Engineer: The target is a bacterial carbohydrate-binding domain-containing protein: MRAIISCSSDTGGGPRPLKYRVHRLAEAMPIDGNWDKPQWQKVAPLEIKNFMGEKPEHFPKAQAKVLYDDKYIYVIFRVEDQYVRAVAKEYHGEVWKDSCVEFFFTPGEDVSLGYFNLEVNCGGTALFHFQKIPRKDARSIDVADMEQIEIAHSLPKVVEPEITMPTTWTIEYRLPIGVLEKYGQVIRPAPGVVWRANFYKCGDDTSHPHWLTWSVIDKPEPDFHLPQFFGVLEFTQ

The starting minibinder is: MTNKEYLRKALEQHGAAYLFALAQSFAEYLKSKNPKSEEKIRAFKKALDENRDDAEAIMKAILAAMEASGYDPDIEYPTRE

Predicted structure:
Amino acid sequence: MRAIISCSSDTGGGPRPLKYRVHRLAEAMPIDGNWDKPQWQKVAPLEIKNFMGEKPEHFPKAQAKVLYDDKYIYVIFRVEDQYVRAVAKEYHGEVWKDSCVEFFFTPGEDVSLGYFNLEVNCGGTALFHFQKIPRKDARSIDVADMEQIEIAHSLPKVVEPEITMPTTWTIEYRLPIGVLEKYGQVIRPAPGVVWRANFYKCGDDTSHPHWLTWSVIDKPEPDFHLPQFFGVLEFTQ
Amino acid sequence: MTNKEYLRKALEQHGAAYLFALAQSFAEYLKSKNPKSEEKIRAFKKALDENRDDAEAIMKAILAAMEASGYDPDIEYPTRE
Repeated sequence: MRAIISCSSDTGGGPRPLKYRVHRLAEAMPIDGNWDKPQWQKVAPLEIKNFMGEKPEHFPKAQAKVLYDDKYIYVIFRVEDQYVRAVAKEYHGEVWKDSCVEFFFTPGEDVSLGYFNLEVNCGGTALFHFQKIPRKDARSIDVADMEQIEIAHSLPKVVEPEITMPTTWTIEYRLPIGVLEKYGQVIRPAPGVVWRANFYKCGDDTSHPHWLTWSVIDKPEPDFHLPQFFGVLEFTQ
Repeated sequence: MTNKEYLRKALEQHGAAYLFALAQSFAEYLKSKNPKSEEKIRAFKKALDENRDDAEAIMKAILAAMEASGYDPDIEYPTRE
């Protein structure tokens, strides 16, 4: 498998989307932000380690894991970080300006279905949109639906002033599949189902801005809203 | 400001529970970066657990763990305006 960390070619041979196998959650688990709990222990992480253009000066190590069952998608992020802030504290606030982890996904194989972007700062504050035309027709997920997403965060809700010391933090959530179905067409996870997705780490207004991706985005400047570059989530047993 | 000054300011603004959360996050960082320091990390976590509501004890534990791990608490870092 070829990994492309940065854009090095202007034609042909573009990056292949990464693939991640999503296994079924075998037993109920609390949503508590614990990366080491038994339900996550044997799950292989994905690495959010690609960038667009120049390698950022601050390059945190960011990982995620995903599981599913009949009702939920489960996601946990773990970030070995520095220069960490969270000042947005309302739903749909400007969380991308903070230390933020993001899950963008089309709930099916065909990205023309549209995509959801769930963005959560290190304090657990979430922004959640659905859109078919990037940055043109975004709809905010209703707050009542947002409240059905259980989110755990290891850092306090507000992190200010910016933490300058080394800091490892987690965000964990379970996302009701039924919430997604209120906003767009969803091919429900089951063995053999494919979703298109990417995972990001950013911090636009931190003292050391950076834009990291799981699957490679072949662009010279940061842009996360490019569904044609989404990787592949393969749901399995 | 220095990490020592940052920790003092964080304590003043938010209290001991916030400082405990910062300490736990630093302990998680050390665990991931330095597996050979298991004894030092265990001692740090023990000090945190024994002093959950004692801001001065938590502060001492963080600073000691920084020094033991090679992180100078007196290095200046820029802050946002």

Where do they meet?

Analyst: Mainly along the target's Pro156 to Thr168, a loop running into a strand, with Asp36 and Glu80 alongside. The binder's first two helices supply most contacts. All structures and binding effects here are computed, not measured.

Engineer: Does lysine in place of the binder's Tyr29 improve binding, or is it a liability?

Analyst: It's a severe predicted liability. Tyr29 lies against target Glu80, Pro166 and Thr167, while the mutant has no reliable placement. A flexible, charged chain probably cannot replace that broad ring.

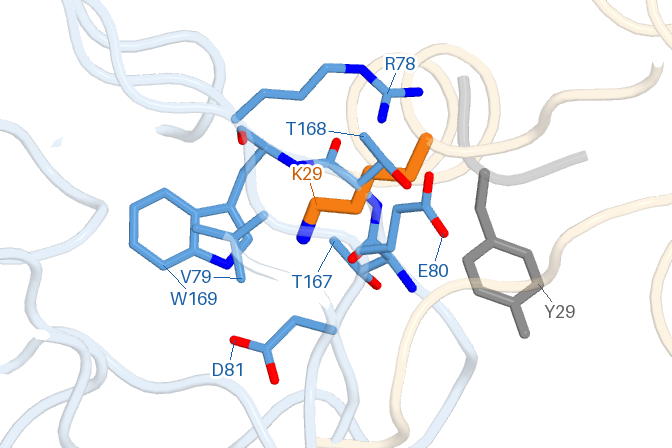
Lysine replacing Tyr29, overlaid near target Glu80 and Thr167, with the old side chain gray, the new orange and target residues blue. Each close-up shows one of several predicted models, with close polar atoms joined by dashes; the text follows the consensus of the predictions, so the two can differ.

Engineer: How would binding shift with alanine in place of Arg80?

Analyst: It would probably not shift. The binder's loop arginine hydrogen-bonds to the backbone of target Asp205 and Thr206; alanine only grazes target Ser207. Those bonds appear dispensable.

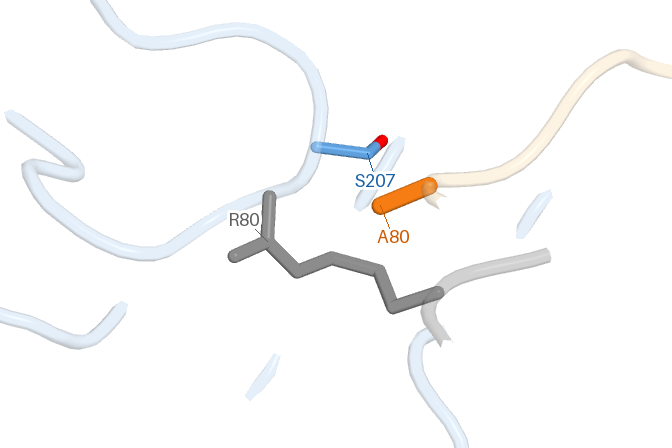
Alanine replacing Arg80, near target Ser207.

Engineer: How do glycine in place of Asn3, tyrosine in place of Phe26 and tryptophan in place of Tyr77 stack up against the incumbent, still the starting design?

Analyst: Behind it in predicted binding. Gly3 loses the hydrogen bond to target Thr164 and Tyr26 leaves target Pro166, though Trp77 gains target Met165. No single swap can be blamed.

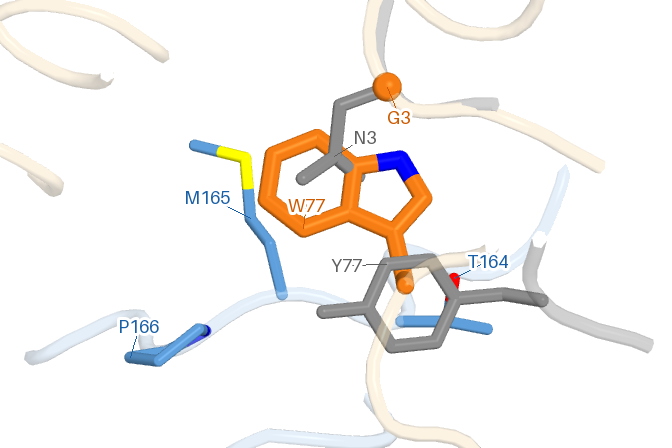
Tryptophan replacing Tyr77 and glycine replacing Asn3, near target Thr164, Met165 and Pro166.

Engineer: Does isoleucine in place of Tyr18 weaken binding?

Analyst: Yes, sharply, in the prediction. Tyr18 covers target Pro156 and Val159 and hydrogen-bonds to the target's Glu160 backbone. Isoleucine has neither the reach nor the hydroxyl, which may explain why no dependable pose emerges.

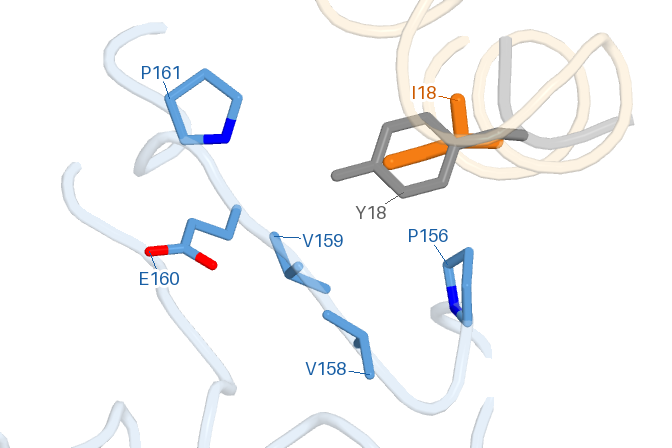
Isoleucine replacing Tyr18, near target Pro156, Val159 and Glu160.

Engineer: How would phenylalanine in place of both Tyr29 and Tyr77, with lysine in place of Arg80, change engagement?

Analyst: Predicted engagement is about unchanged, so the incumbent stays. Phe29 still meets target Pro166 and Thr167, and Phe77 keeps target Thr164, suggesting the rings matter more than their hydroxyls. Lys80 moves to target Glu57.

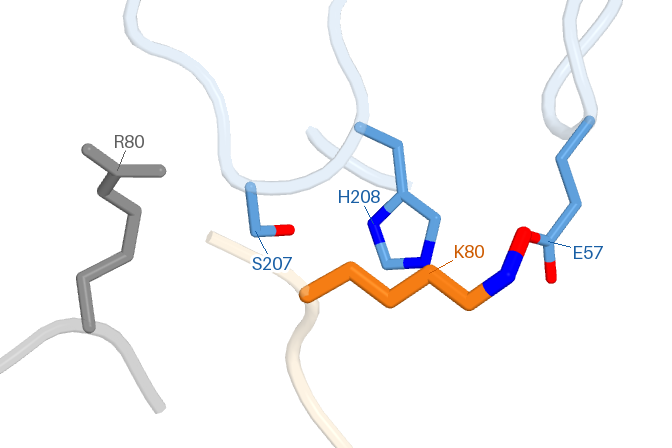
Lysine replacing Arg80, near target Glu57 and Ser207.

Engineer: Explain what isoleucine in place of Tyr71 does to binding.

Analyst: It enhances predicted binding, and this mutant becomes the incumbent. The loop tyrosine touches target Pro166, whereas isoleucine makes no lasting contact. Binder Leu7 gains target Met165 and binder Gln13 bonds to the target's Glu160 backbone, but other contacts vanish, leaving the gain poorly explained.

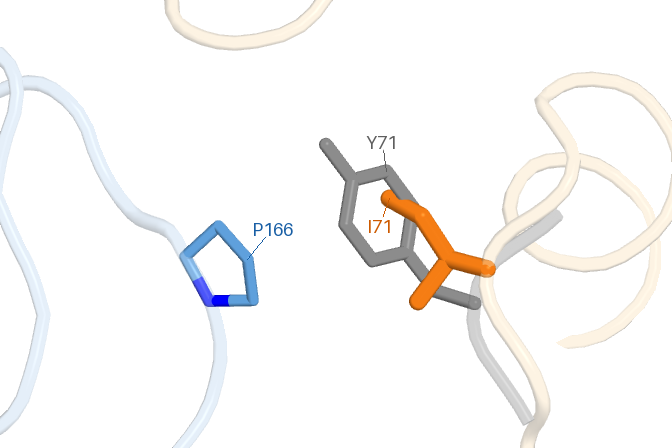
Isoleucine replacing Tyr71, near target Pro166.

Engineer: Are tyrosine in place of Leu7, arginine in place of Lys9 and glutamine in place of Phe26 an improvement or a liability?

Analyst: A major predicted liability, with no trustworthy pose. Leu7 and Phe26 both rest on target Met165, and Lys9 on target Pro161. Disturbing the nonpolar cover on that methionine is a plausible cause, though the swaps aren't separated.

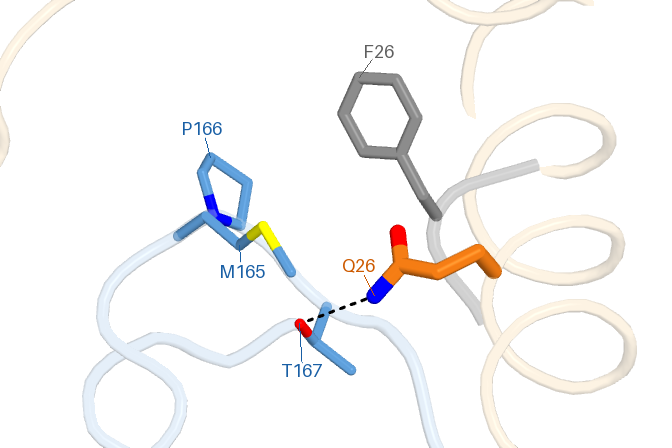
Glutamine replacing Phe26, near target Met165 and Pro166.

Engineer: How would binding shift with aspartate in place of Asn3, histidine in place of Tyr6 and glycine in place of Lys9?

Analyst: It would likely weaken greatly. Asp3 and His6 hydrogen-bond to target Thr164, but positions 6 and 9 both release target Pro161. Glycine may also loosen the first helix. New hydrogen bonds don't guarantee a better design.

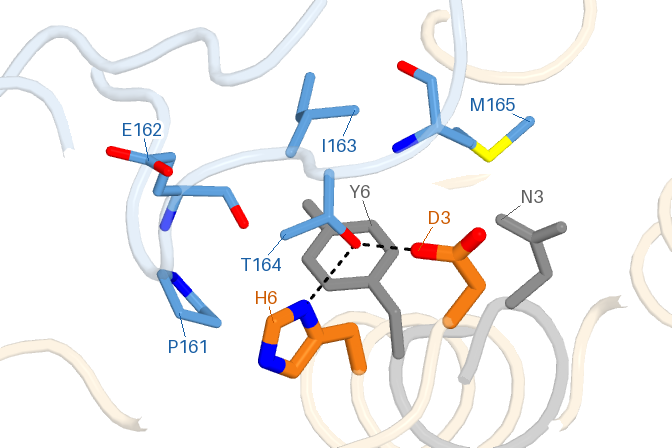
Histidine replacing Tyr6 and aspartate replacing Asn3, near target Pro161 through Met165.

Engineer: How do asparagine in place of Tyr6 and alanine in place of Ser25 stack up against the incumbent?

Analyst: Ahead in predicted binding, so both carry forward. Asn6 trades tyrosine's packing on target Pro161 through Ile163 for hydrogen bonds to the backbone of target Glu162 and Thr164, a job that suits a small amide. Ala25 keeps the backbone bond to target Thr168 and generally favors helices. Either swap could be responsible.

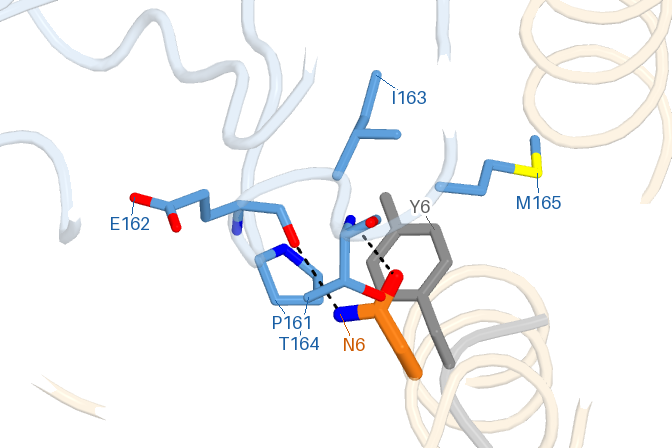
Asparagine replacing Tyr6, near target Glu162 and Thr164.

Engineer: Do arginine in place of Lys9, tyrosine in place of His14 and alanine in place of Glu28 weaken binding?

Analyst: Yes, the prediction says so. They retain their respective target partners, Pro161, Glu160 and Thr168, and Ala28 removes a negative charge near target Asp36. However, binder Asn6 loses its backbone partners, a possible indirect cost.

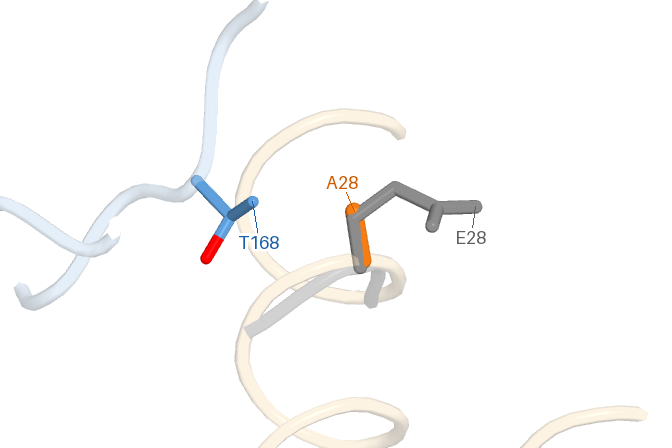
Alanine replacing Glu28, near target Thr168.

Engineer: How would phenylalanine in place of Tyr18, aspartate in place of Glu28 and methionine in place of Tyr29 change engagement?

Analyst: Predicted engagement weakens drastically, leaving no convincing pose. Phe18 has no hydroxyl to offer the target's Glu160 backbone, and Met29 has no ring for target Pro166. Either loss could matter, as could shortening Glu28 beside target Thr168.

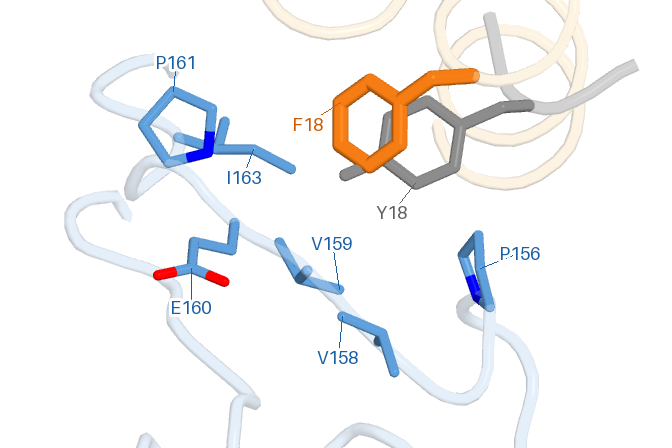
Phenylalanine replacing Tyr18, near target Pro156 and Glu160.

Engineer: Explain what glutamine in place of Ala10 does to binding.

Analyst: It leaves predicted binding about unchanged and isn't kept. Alanine brushes target Pro161; glutamine presses against it and bonds to its backbone. But binder Asn6, Tyr18 and Arg80 lose hydrogen bonds, perhaps cancelling the benefit.

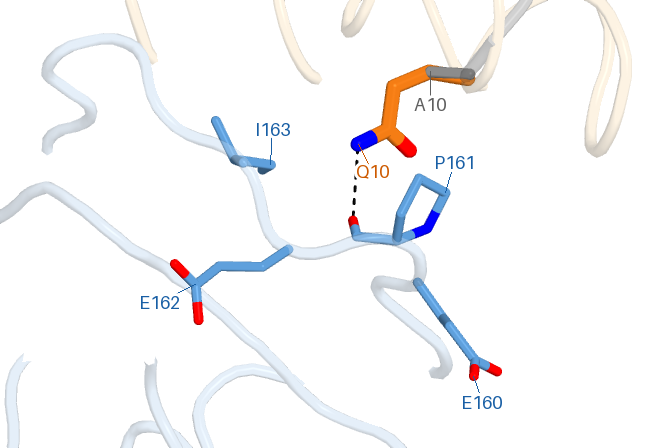
Glutamine replacing Ala10, near target Pro161.

Engineer: Is aspartate in place of Glu28, by itself, an improvement or a liability?

Analyst: Neither; it's predicted to be neutral, and the incumbent stays. Aspartate still touches target Thr168, and easing the repulsion with target Asp36 brings no evident reward. This points to the swaps at 18 or 29 in the earlier triple mutant.

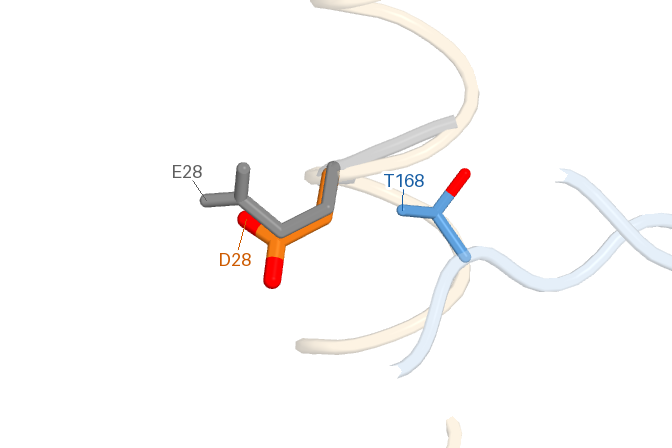
Aspartate replacing Glu28, near target Thr168.

Engineer: How would binding shift with methionine in place of Asn3, isoleucine in place of Ala21 and lysine in place of Arg80?

Analyst: It would probably strengthen, making this the incumbent. Met3 gives up hydrogen bonds but lies across target Thr164, Met165 and Pro166. Ile21 extends alanine's contact with target Pro156 to Leu155, while Lys80 lets go of the target. Wider nonpolar packing is a reasonable explanation, though no swap is isolated.

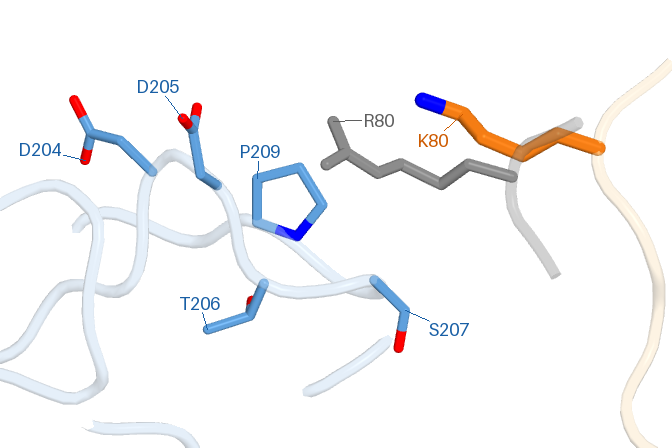
Lysine replacing Arg80, near target Asp205, Thr206 and Ser207.

Engineer: How do isoleucine in place of Leu22 and glutamate in place of Phe26 stack up against the incumbent?

Analyst: Far behind in predicted binding. Ile22 keeps target Ile163 and adds Met165, but Glu26 loses target Pro166 and sets a charge against that methionine, a likely penalty. Binder Lys31 also loses its salt bridge to target Asp36.

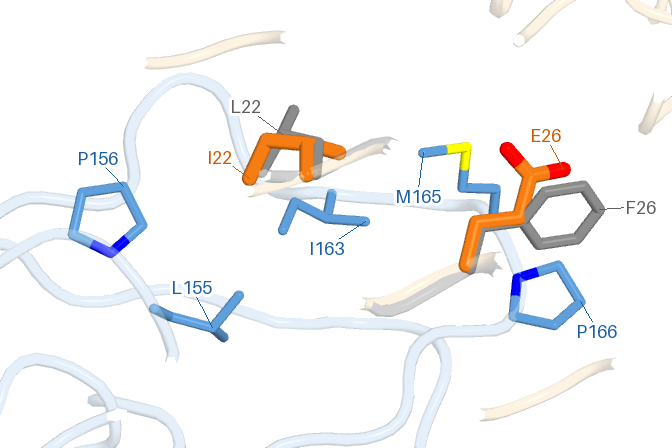
Isoleucine replacing Leu22 and glutamate replacing Phe26, near target Ile163, Met165 and Pro166.

Engineer: Do tyrosine in place of Glu28 and tryptophan in place of Tyr77 weaken binding?

Analyst: Yes, heavily, by prediction, and the mutant finds no credible placement. The original residues sit against target Thr168 and Thr164, respectively. Both replacements are larger, so crowding is possible, but the contacts can't settle it.

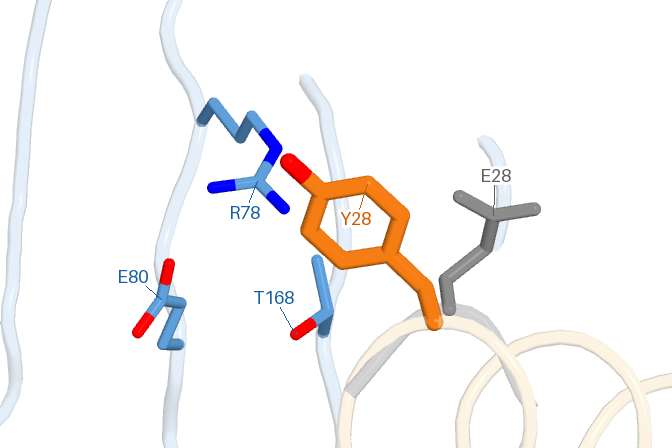
Tyrosine replacing Glu28, overlaid near target Arg78, Glu80 and Thr168.

Engineer: How would leucine in place of Tyr18 change engagement?

Analyst: Predicted engagement weakens greatly, and the binder sits differently. Leucine meets target Ile163 instead of Pro156 and the Glu160 backbone. As with isoleucine, being nonpolar seems insufficient here.

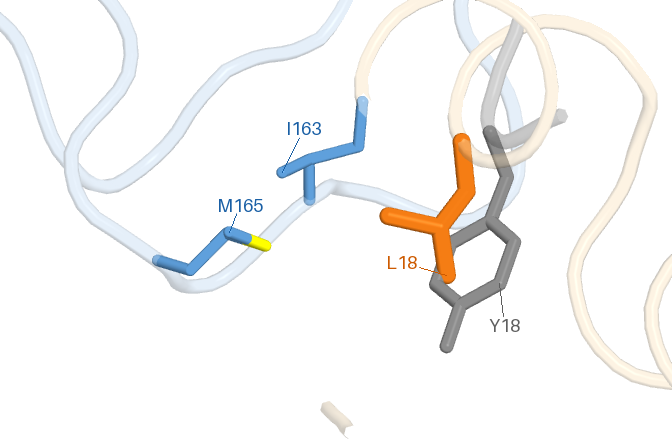
Leucine replacing Tyr18, near target Ile163 and Met165.

Engineer: Which design comes out best overall?

Analyst: The incumbent carrying Met3, Asn6, Ile21, Ala25, Ile71 and Lys80. Its modelled interface is confident, and its predicted binding far exceeds the starting design's. Its sequence is: MTMKENLRKALEQHGAAYLFILAQAFAEYLKSKNPKSEEKIRAFKKALDENRDDAEAIMKAILAAMEASGIDPDIEYPTKE

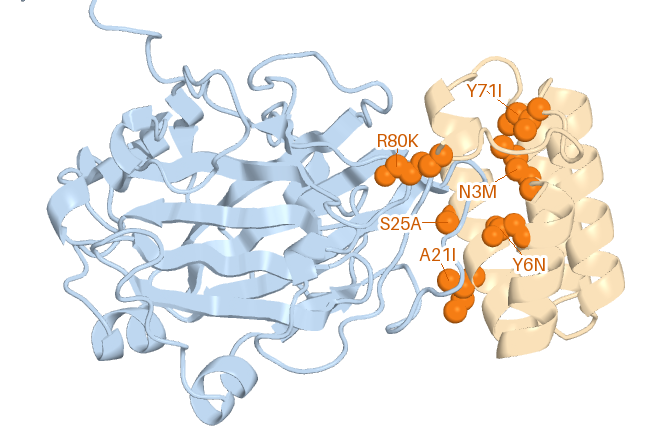
The final complex, with the target pale blue, the binder pale orange and side chains differing from the start as orange spheres.

Engineer: What does this target want from a binder?

Analyst: The predictions favor tyrosine at binder position 18, spanning target Pro156 and the Glu160 backbone, and an aromatic ring at 29 against target Pro166 and Thr167. They favor nonpolar cover for the target's Leu155, Pro156, Ile163, Met165 and Pro166, supplied by binder Met3, Leu7, Ile21, Leu22 and Phe26. Binder Asn6 suits the target loop's exposed backbone, while binder Lys31 and Lys33 pair with target Asp36 and Glu80, though those lysines are untested. Binder position 80 is tolerant, and 71 does better with isoleucine than tyrosine.

The predictions argue against aliphatic residues at 18 and lysine at 29. More tentatively, since those swaps come in combinations, they disfavor polar or charged residues at 26 and extra bulk at 28 or 77.